# A nanobody against a TetR family regulator

Our target is a TetR family transcriptional regulator from Eubacteriales, possibly just one domain of it. The site is mostly helical, with a few loop residues, and mixes charged and nonpolar side chains. Every structure and binding effect here is a prediction model's presumably reasonable guess, and none is measured.

The target: MYSNFENLSEEKQKNILDACILEFAEKGYEQASTNTIVKEAGISKGILFHYFKNKRGLYLYVVDYCFRTLVEAYNQYPLQETKDIFQRLSEVSVIKLKLTHENPEMSKIIVEALVNSQADIGSEIENKYRKLSNEYMSAFFQEIDYSKFRRGVNPSKAIEIMMLFLKALGDKYVMNYQGKEQELLQNYDQLMEEYNEYMEILKYGMYSSLRDET

The starting nanobody: QVQLQESGGGLVQAGDSLRLSCAASGRTFSRRGAGWFRQAPGKEREFVAGISRSGSSTHYADFVKGRFTISRDNVKNTVYLQMNSLKPEDTAVYYCAASRFGFFFKSESYASYWGQGTQVTVSS

Computed backbone of the complex, before any changes:
């Protein structure tokens, strides 16, 4: 679909995508101007639509680009080698918060795409990323140190509960903030603190106390 | 766009310290991750240190961790590399680079702007 665009030099591709990111982040999908994008990118409108067909096609490509770029940025962080699942969760939340604050334009585009999309756009985005989300969850829970679970906890059930909870929490935030993406963005730090409070409750229920069990 | 100019290189003895500076022009430098790379004669250019747009995230190559410190001053549009305990194997041309993005980077694929480089020579 986008092979003509992807055959451009990396510099040309990035110049066009930078112009798109700025406009979509500032205006959102509905109000973004392709005239502004082509002016900033130094190309014609005819060339833009030769590559992307229409504004919807351009937007979906840009959302995917932002997502892939932030995943690559995440993977650059030195991750601790840990089999402690709650330490992993804490590390992930810290890195995601840093990336959100250091990359507000791309983060805004991704959040708006997930929370405040039109039905046909939101459905296409969800289908594309549902498979990736499931694969990420499965890989994330590999190689866990079961010795940290308190006696009487079945590790398979503990992991299952965590996976079910994380999926349900994500669904809850999408539902509660549907049509309210500005409120979600303004409250992002508070939502991450709420997430951490949930993780502490699960940890206390699953891990042994240092002062007990002796 | 962004133009980068390194300074502070020179000839020093092993064990000495040296501070490199990278002066940036352009209004957008404070929104960009930056980094230092180096290229010794006959070798490929390699990552030395990276810093996010705010300075809150930094990363160092394994061979320089503990001896070098990257920092930035967004009021002065400048990125620094403090190099302590220099060794002859640190001899290289040091390049400043900046990204189109705000995160720190280790790969040259994110380096959209490059300086001209400054020579650092460490004699034994």
């Amino acid at each position: 679909m986008y092979s003509n665009f992807e055959n451009l030099s990396e510099e040309k591709q990035k110049n066009i995508l930078d112009a798109c990111i700025l406009e979509f982040a500032e205006k959102g999908y509905e109000q973004a101007s392709t005239n502004t994008i082509v002016k900033e990118a130094g190309i014609s409108k005819g060339i833009l639509f030769h590559y992307f067909k229409n504004k919807r096609g351009l937007y979906l490509y840009v959302v995917d680009y932002c997502f892939r770029t932030l995943v690559e940025a995440y993977n650059q962080y030195p991750l601790q080698e840990t089999k402690d699942i709650f330490q992993r969760l804490s590390e992930v939340s810290v890195i995601k918060l840093k990336l959100t604050h250091e990359n507000p334009e791309m983060s805004k585009i991704i959040v708006e795409a997930l929370v405040n999309s039109q039905a046909d756009i939101g459905s296409e985005i969800e289908n594309k990323y549902r498979k990736l989300s499931n694969e990420y969850m499965s890989a994330f829970f590999q190689e866990i140190d079961y010795s940290k679970f308190r006696r009487g906890v079945n590790p398979s059930k503990a992991i299952e509960i965590m996976m079910l909870f994380l999926k349900a929490l994500g669904d809850k935030y999408v539902m509660n903030y549907q049509g309210k993406e500005q409120e979600l963005l303004q409250n992002y730090d508070q939502l991450m603190e709420e997430y951490n409070e949930y993780m502490e409750i699960l940890k206390y229920g699953m891990y042994s106390s240092l002062r007990d069990e002796t | 766009q962004v133009q980068l100019q390194e300074s502070g290189g020179g000839l020093v003895q092993a064990g000495d310290s040296l501070r490199l500076s990278c002066a940036a022009s352009g209004r957008t430098f404070s929104r960009r991750g930056a980094g230092w790379f180096r290229q010794a004669p006959g070798k490929e250019r390699e990552f030395v240190a990276g810093i996010s747009r705010s300075g809150s995230s930094t990363h160092y190559a394994d061979f320089v961790k503990g001896r070098f410190t990257i920092s930035r001053d967004n009021v002065k549009n400048t990125v620094y590399l403090q190099m302590n305990s220099l060794k002859p194997e640190d001899t290289a041309v040091y390049y400043c680079a900046a990204s189109r993005f705000g995160f720190f980077f280790k790969s040259e694929s994110y380096a959209s702007y490059w300086g001209q480089g400054t020579q650092v020579t460490v004699s034994s």

Numbering is sequential along each chain, with no antibody scheme. At the start, CDR2 gathers around the target's E102, while CDR3 reaches from its K14 across T69 and Q76 to N103. Each variant mutates the best nanobody so far, which we call the reference.

## CDR2 and the flank of CDR3

After S57E+Y110F, the predicted affinity for the target is higher. In CDR2, S57 hydrogen-bonds to the target's Y77, whereas glutamate forms a salt bridge with its K98. In CDR3, Y110 hydrogen-bonds to the target's E72, while phenylalanine, lacking the hydroxyl, rests against E72 and Q76. Either change could account for the gain, and we carry both forward.

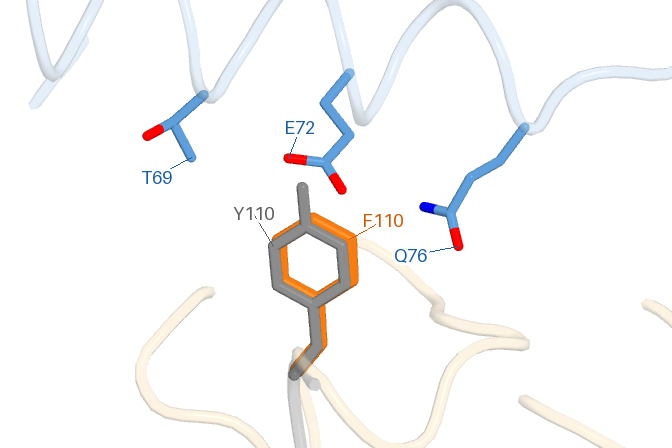
Y110F beside the target's T69, E72 and Q76, with the old side chain gray, the new one orange and target residues blue. The close-ups each come from a single predicted structure, whose polar contacts are dashed; a bond that most other predictions lack is treated as absent in the text.

Against the reference, H59L+F110R loses heavily on predicted affinity. We give up the CDR2 histidine lying on the target's P78 and the ring against its E72 and Q76. Arginine might seem a natural partner for E72, but the variant has no reliable placement, so we cannot inspect that idea.

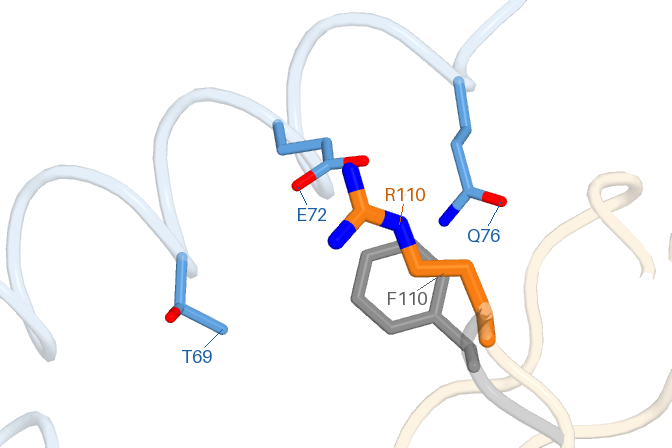
F110R, laid onto the earlier design's pose, near the target's T69, E72 and Q76.

In the model, R53G+R100H looks like a far worse binder than the reference. R53 in CDR2 touches the target's P104 and pairs with E105, while R100 in CDR3 pairs with the target's D18 and hydrogen-bonds to Y65 and the K14 backbone. No convincing complex emerges, plausibly because glycine and histidine lack arginine's reach and dependable charge.

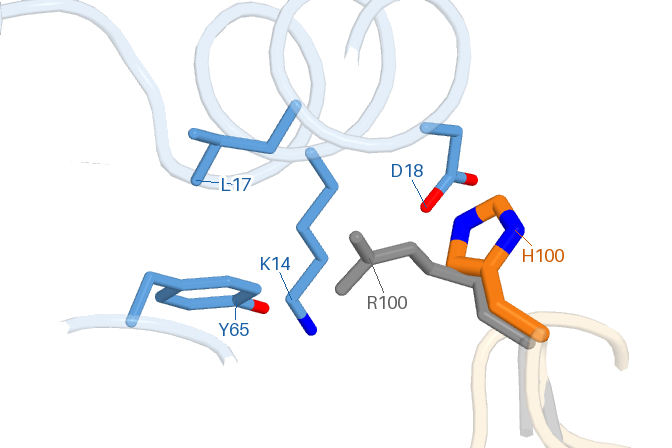
R100H, laid onto the earlier design's pose, near the target's K14, L17, D18 and Y65.

With E57S+F110D, predicted binding is sharply diminished, and the binder's position becomes uncertain. Serine gives up the salt bridge to the target's K98. Aspartate replaces a ring with a negative charge, which would probably be unwelcome beside the target's E72.

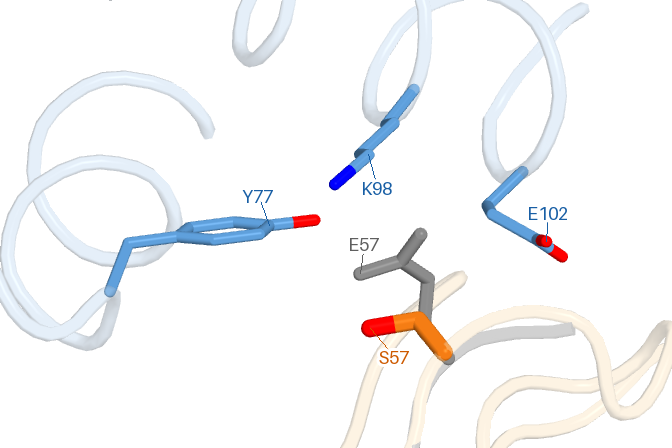
E57S, laid onto the earlier design's pose, near the target's Y77, K98 and E102.

## Around the target's E102 and N103

After R31K+S56N, the computed affinity is much lower, with no dependable docking. R31 in CDR1 only grazes the target's E105, and S56 in CDR2 hydrogen-bonds to its E102. Asparagine may fit that spot less well than serine, but the contacts hardly explain so large a loss from such mild changes.

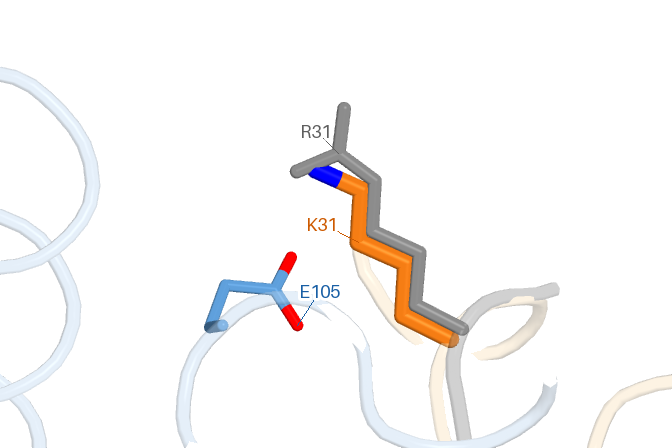
R31K beside the target's E105.

G102L+F110L loses to the reference by a wide margin in predicted affinity. The binder's G102, in CDR3, makes a backbone hydrogen bond to the target's N103, and leucine may crowd that close approach. The other leucine removes the flat ring against the target's E72 and Q76. Without a trustworthy structure, both explanations stay open.

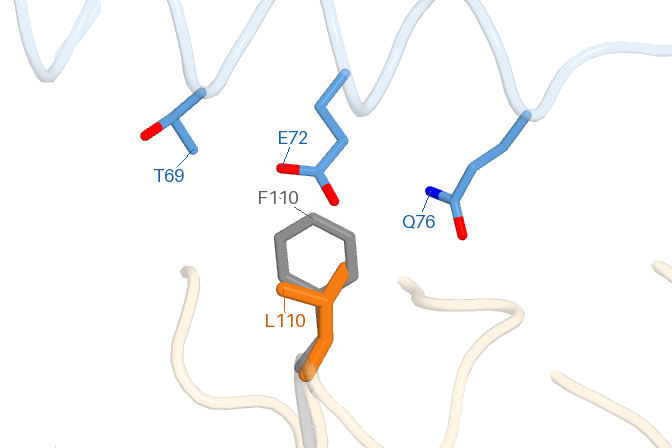
F110L, laid onto the earlier design's pose, near the target's T69, E72 and Q76.

## CDR3 along the helices

F101S+S112K looks like a much worse binder in the prediction, and finds no clear position on the target. Both mutations lie in CDR3. F101 covers the target's Y65, T69 and M106, a surface too broad for serine, while S112 only brushes the target's K14.

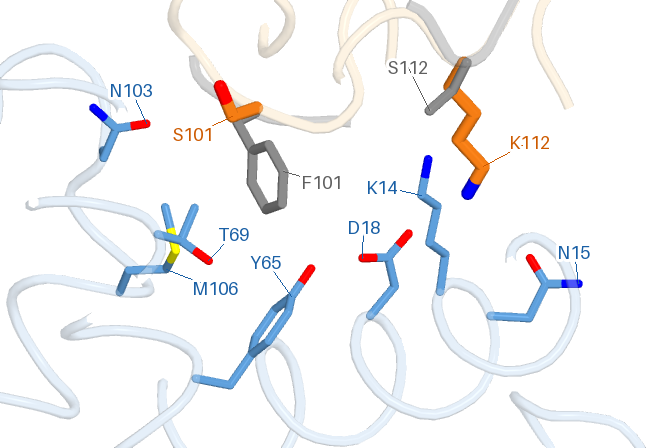
F101S and S112K, laid onto the earlier design's pose, near the target's K14, D18, Y65, T69 and M106.

With S107R+S112K, predicted binding is enhanced. These CDR3 serines scarcely reach the target's Q76 and K14, but their longer, positive replacements form salt bridges: R107 with the target's E72, and K112 with its D18. The binder's F103 also gains contact with the target's M106. We keep both mutations as the new reference, without knowing how they share the credit. Since S112K is tolerated here, F101S probably caused the previous loss.

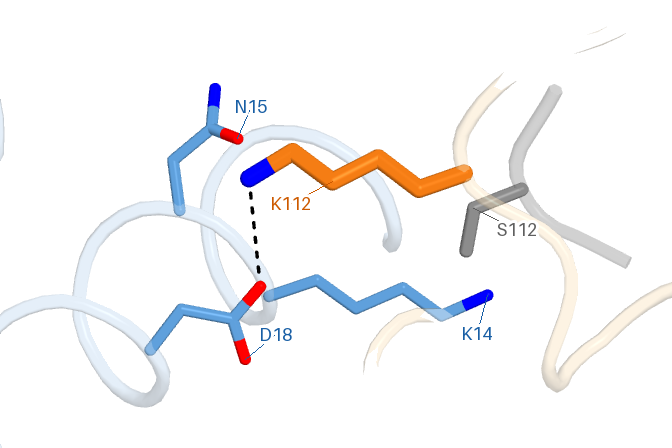
S112K beside the target's K14, N15 and D18.

After S52N+R107N, the modelled affinity is far lower. In CDR2, N52 keeps serine's hydrogen bond and packing with the target's E102, while N107 reduces the salt bridge with its E72 to a hydrogen bond. Despite small gains in CDR3, the binder's R53 leaves the target's P104 and E105, and S54 loses its backbone bond to E102. The lost charge and a nudged CDR2 may both matter.

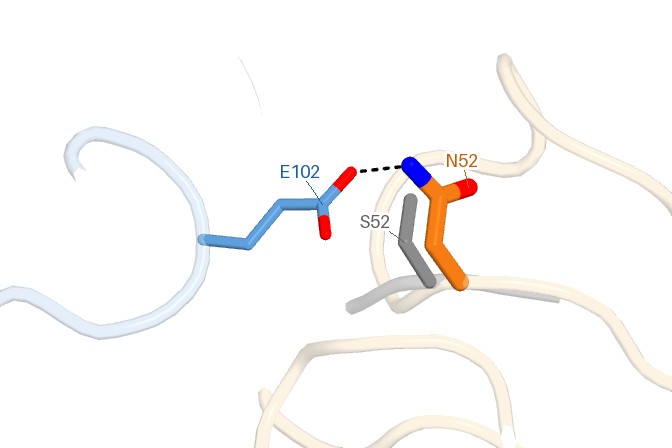
S52N beside the target's E102.

## The rim around the target's Q76 and P78

Against the reference, H59W+F105T loses badly on predicted affinity, and its placement is unreliable. H59 sits against the target's Y77 and P78, where tryptophan may be too bulky. F105 in CDR3 hardly meets the target's Q76, though it could help shape its own loop.

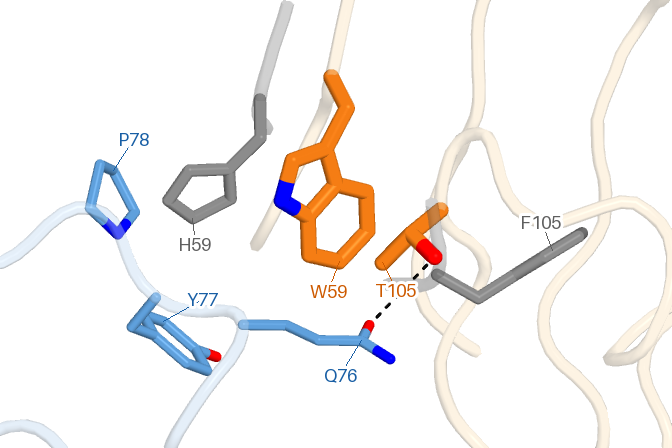
H59W and F105T near the target's Q76, Y77 and P78.

R53L+K106V is predicted to be a far worse binder than the reference, with no credible complex. Leucine cannot keep R53's salt bridge to the target's E105. K106 in CDR3 bonds to the target's Q76 through both backbone and side chain, and valine has no side-chain donor to offer.

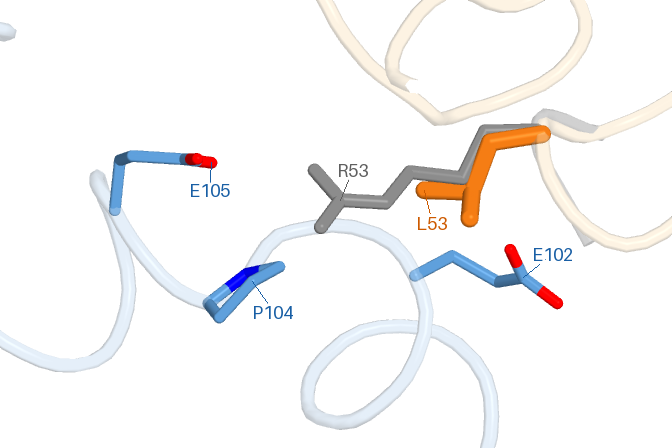
R53L, laid onto the earlier design's pose, near the target's E102, P104 and E105.

With F104R+F110Y, computed binding is greatly diminished. F104 in CDR3 lies against the target's Q76 and Y77 and makes a backbone hydrogen bond to Q76; arginine keeps only the Y77 contact. Y110 still rests on the target's E72 and adds a hydrogen bond, but the binder's H59, R100 and K106 each lose an interaction. The weakened hold on Q76 is a plausible cause, though we cannot separate the mutations.

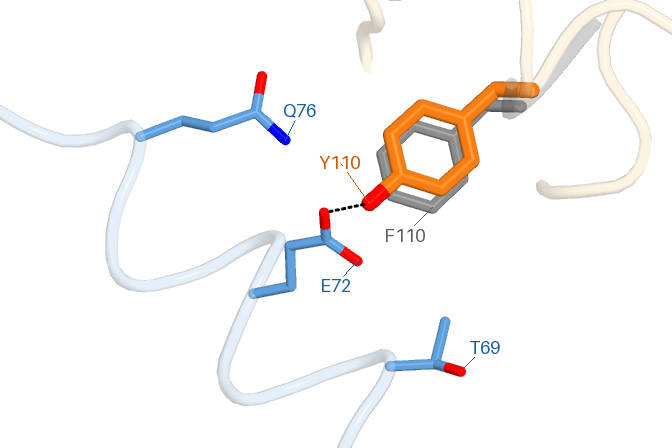
F110Y beside the target's T69, E72 and Q76.

## Charged partners across the site

After E57S+F110E, the predicted affinity is much lower, and the binder does not settle into a clear position. The bridge to the target's K98 is removed, and an acid replaces the ring beside its E72. As with aspartate, repulsion is a reasonable suspect.

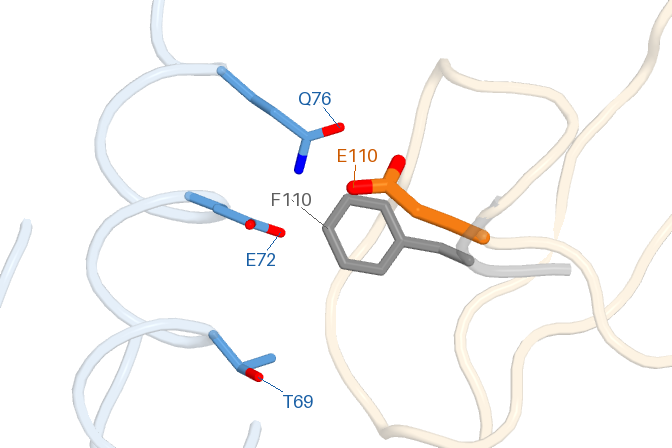
F110E, laid onto the earlier design's pose, near the target's T69, E72 and Q76.

Against the reference, E57S+K112D loses on predicted affinity. S57 trades the target's K98 for a hydrogen bond to Y77, and D112 switches the salt bridge from the target's D18 to K14. The binder's R53 also lets go of the target's P104 and E105, and F103 leaves M106. This is milder than the other E57S losses, suggesting that an acid at binder position 110 added to those.

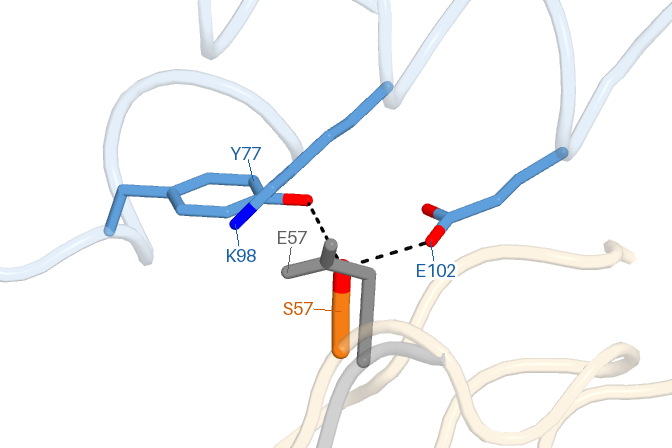
E57S near the target's Y77, K98 and E102.

R53Q+F101Y looks like a much worse binder in the model, with no dependable structure. Glutamine lacks the charge that pairs R53 with the target's E105. Tyrosine keeps the ring that covers the target's T69 and M106, but its hydroxyl may be hard to accommodate there.

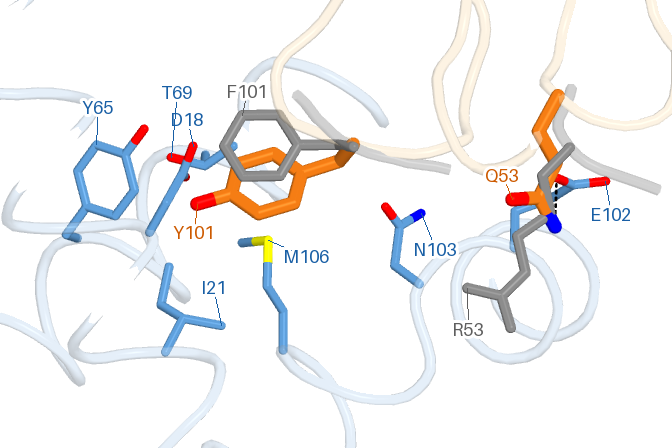
F101Y and R53Q with the target's Y65, T69, E102, N103 and M106 among the surrounding residues.

With R31G+E57G, predicted binding is strongly diminished. G31 gives up a faint touch on the target's E105, and G57 loses the K98 salt bridge, only skimming Y77. The binder's R53 shifts from the target's P104 and E105 to the E102 backbone, and H59 leaves P78. F110 gains contact with the target's T69, apparently too little to offset a loosened CDR2.

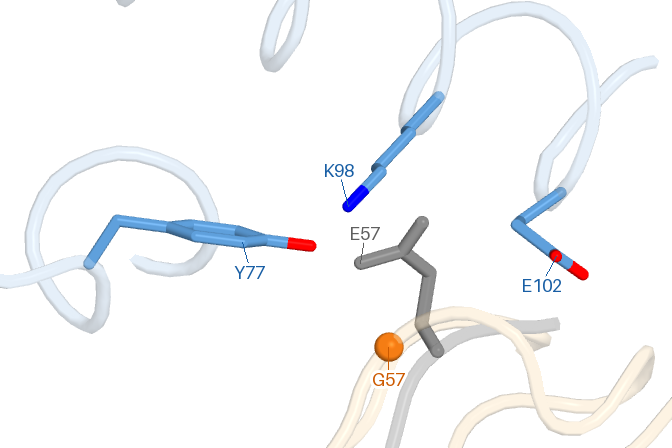
E57G near the target's Y77, K98 and E102.

## The interface as a whole

The best design carries S57E+S107R+Y110F+S112K. It is predicted to bind far better than the start, with moderate confidence in the modelled interface.

Its sequence: QVQLQESGGGLVQAGDSLRLSCAASGRTFSRRGAGWFRQAPGKEREFVAGISRSGSETHYADFVKGRFTISRDNVKNTVYLQMNSLKPEDTAVYYCAASRFGFFFKRESFAKYWGQGTQVTVSS

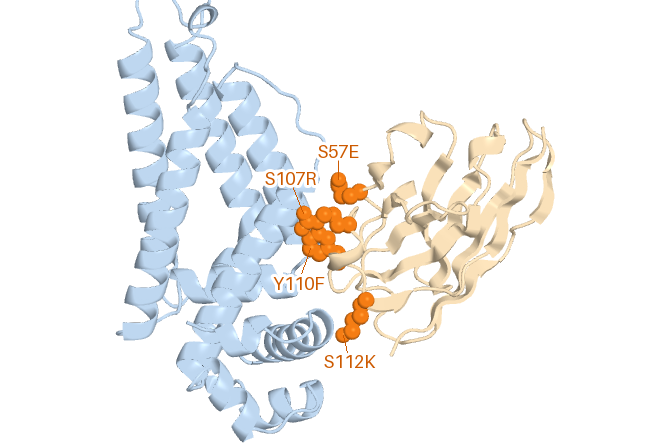
The whole final complex, with the target pale blue, the binder pale orange and the side chains that differ from the start as orange spheres.

So what does this target want? Because the mutations come in pairs, each positional preference is an inference. The predictions favor an aromatic center in CDR3, with F101 and F103 over the target's T69 and M106, F104 against its Q76 and Y77, and F110 against its E72. The backbones of the binder's G102 and F103 hold the target's N103, and K106 bonds to its Q76. In CDR2, small serines at 52, 54 and 56 surround the target's E102, and H59 rests on its Y77 and P78.

Around that center, the predictions favor long, complementary charges: the binder's E57 for the target's K98, R53 for E105, R107 for E72, and R100 and K112 for D18. They argue against removing those charges, replacing the phenylalanines, adding bulk at the binder's glycine 102 or the serines around E102, and placing an acid at binder position 110.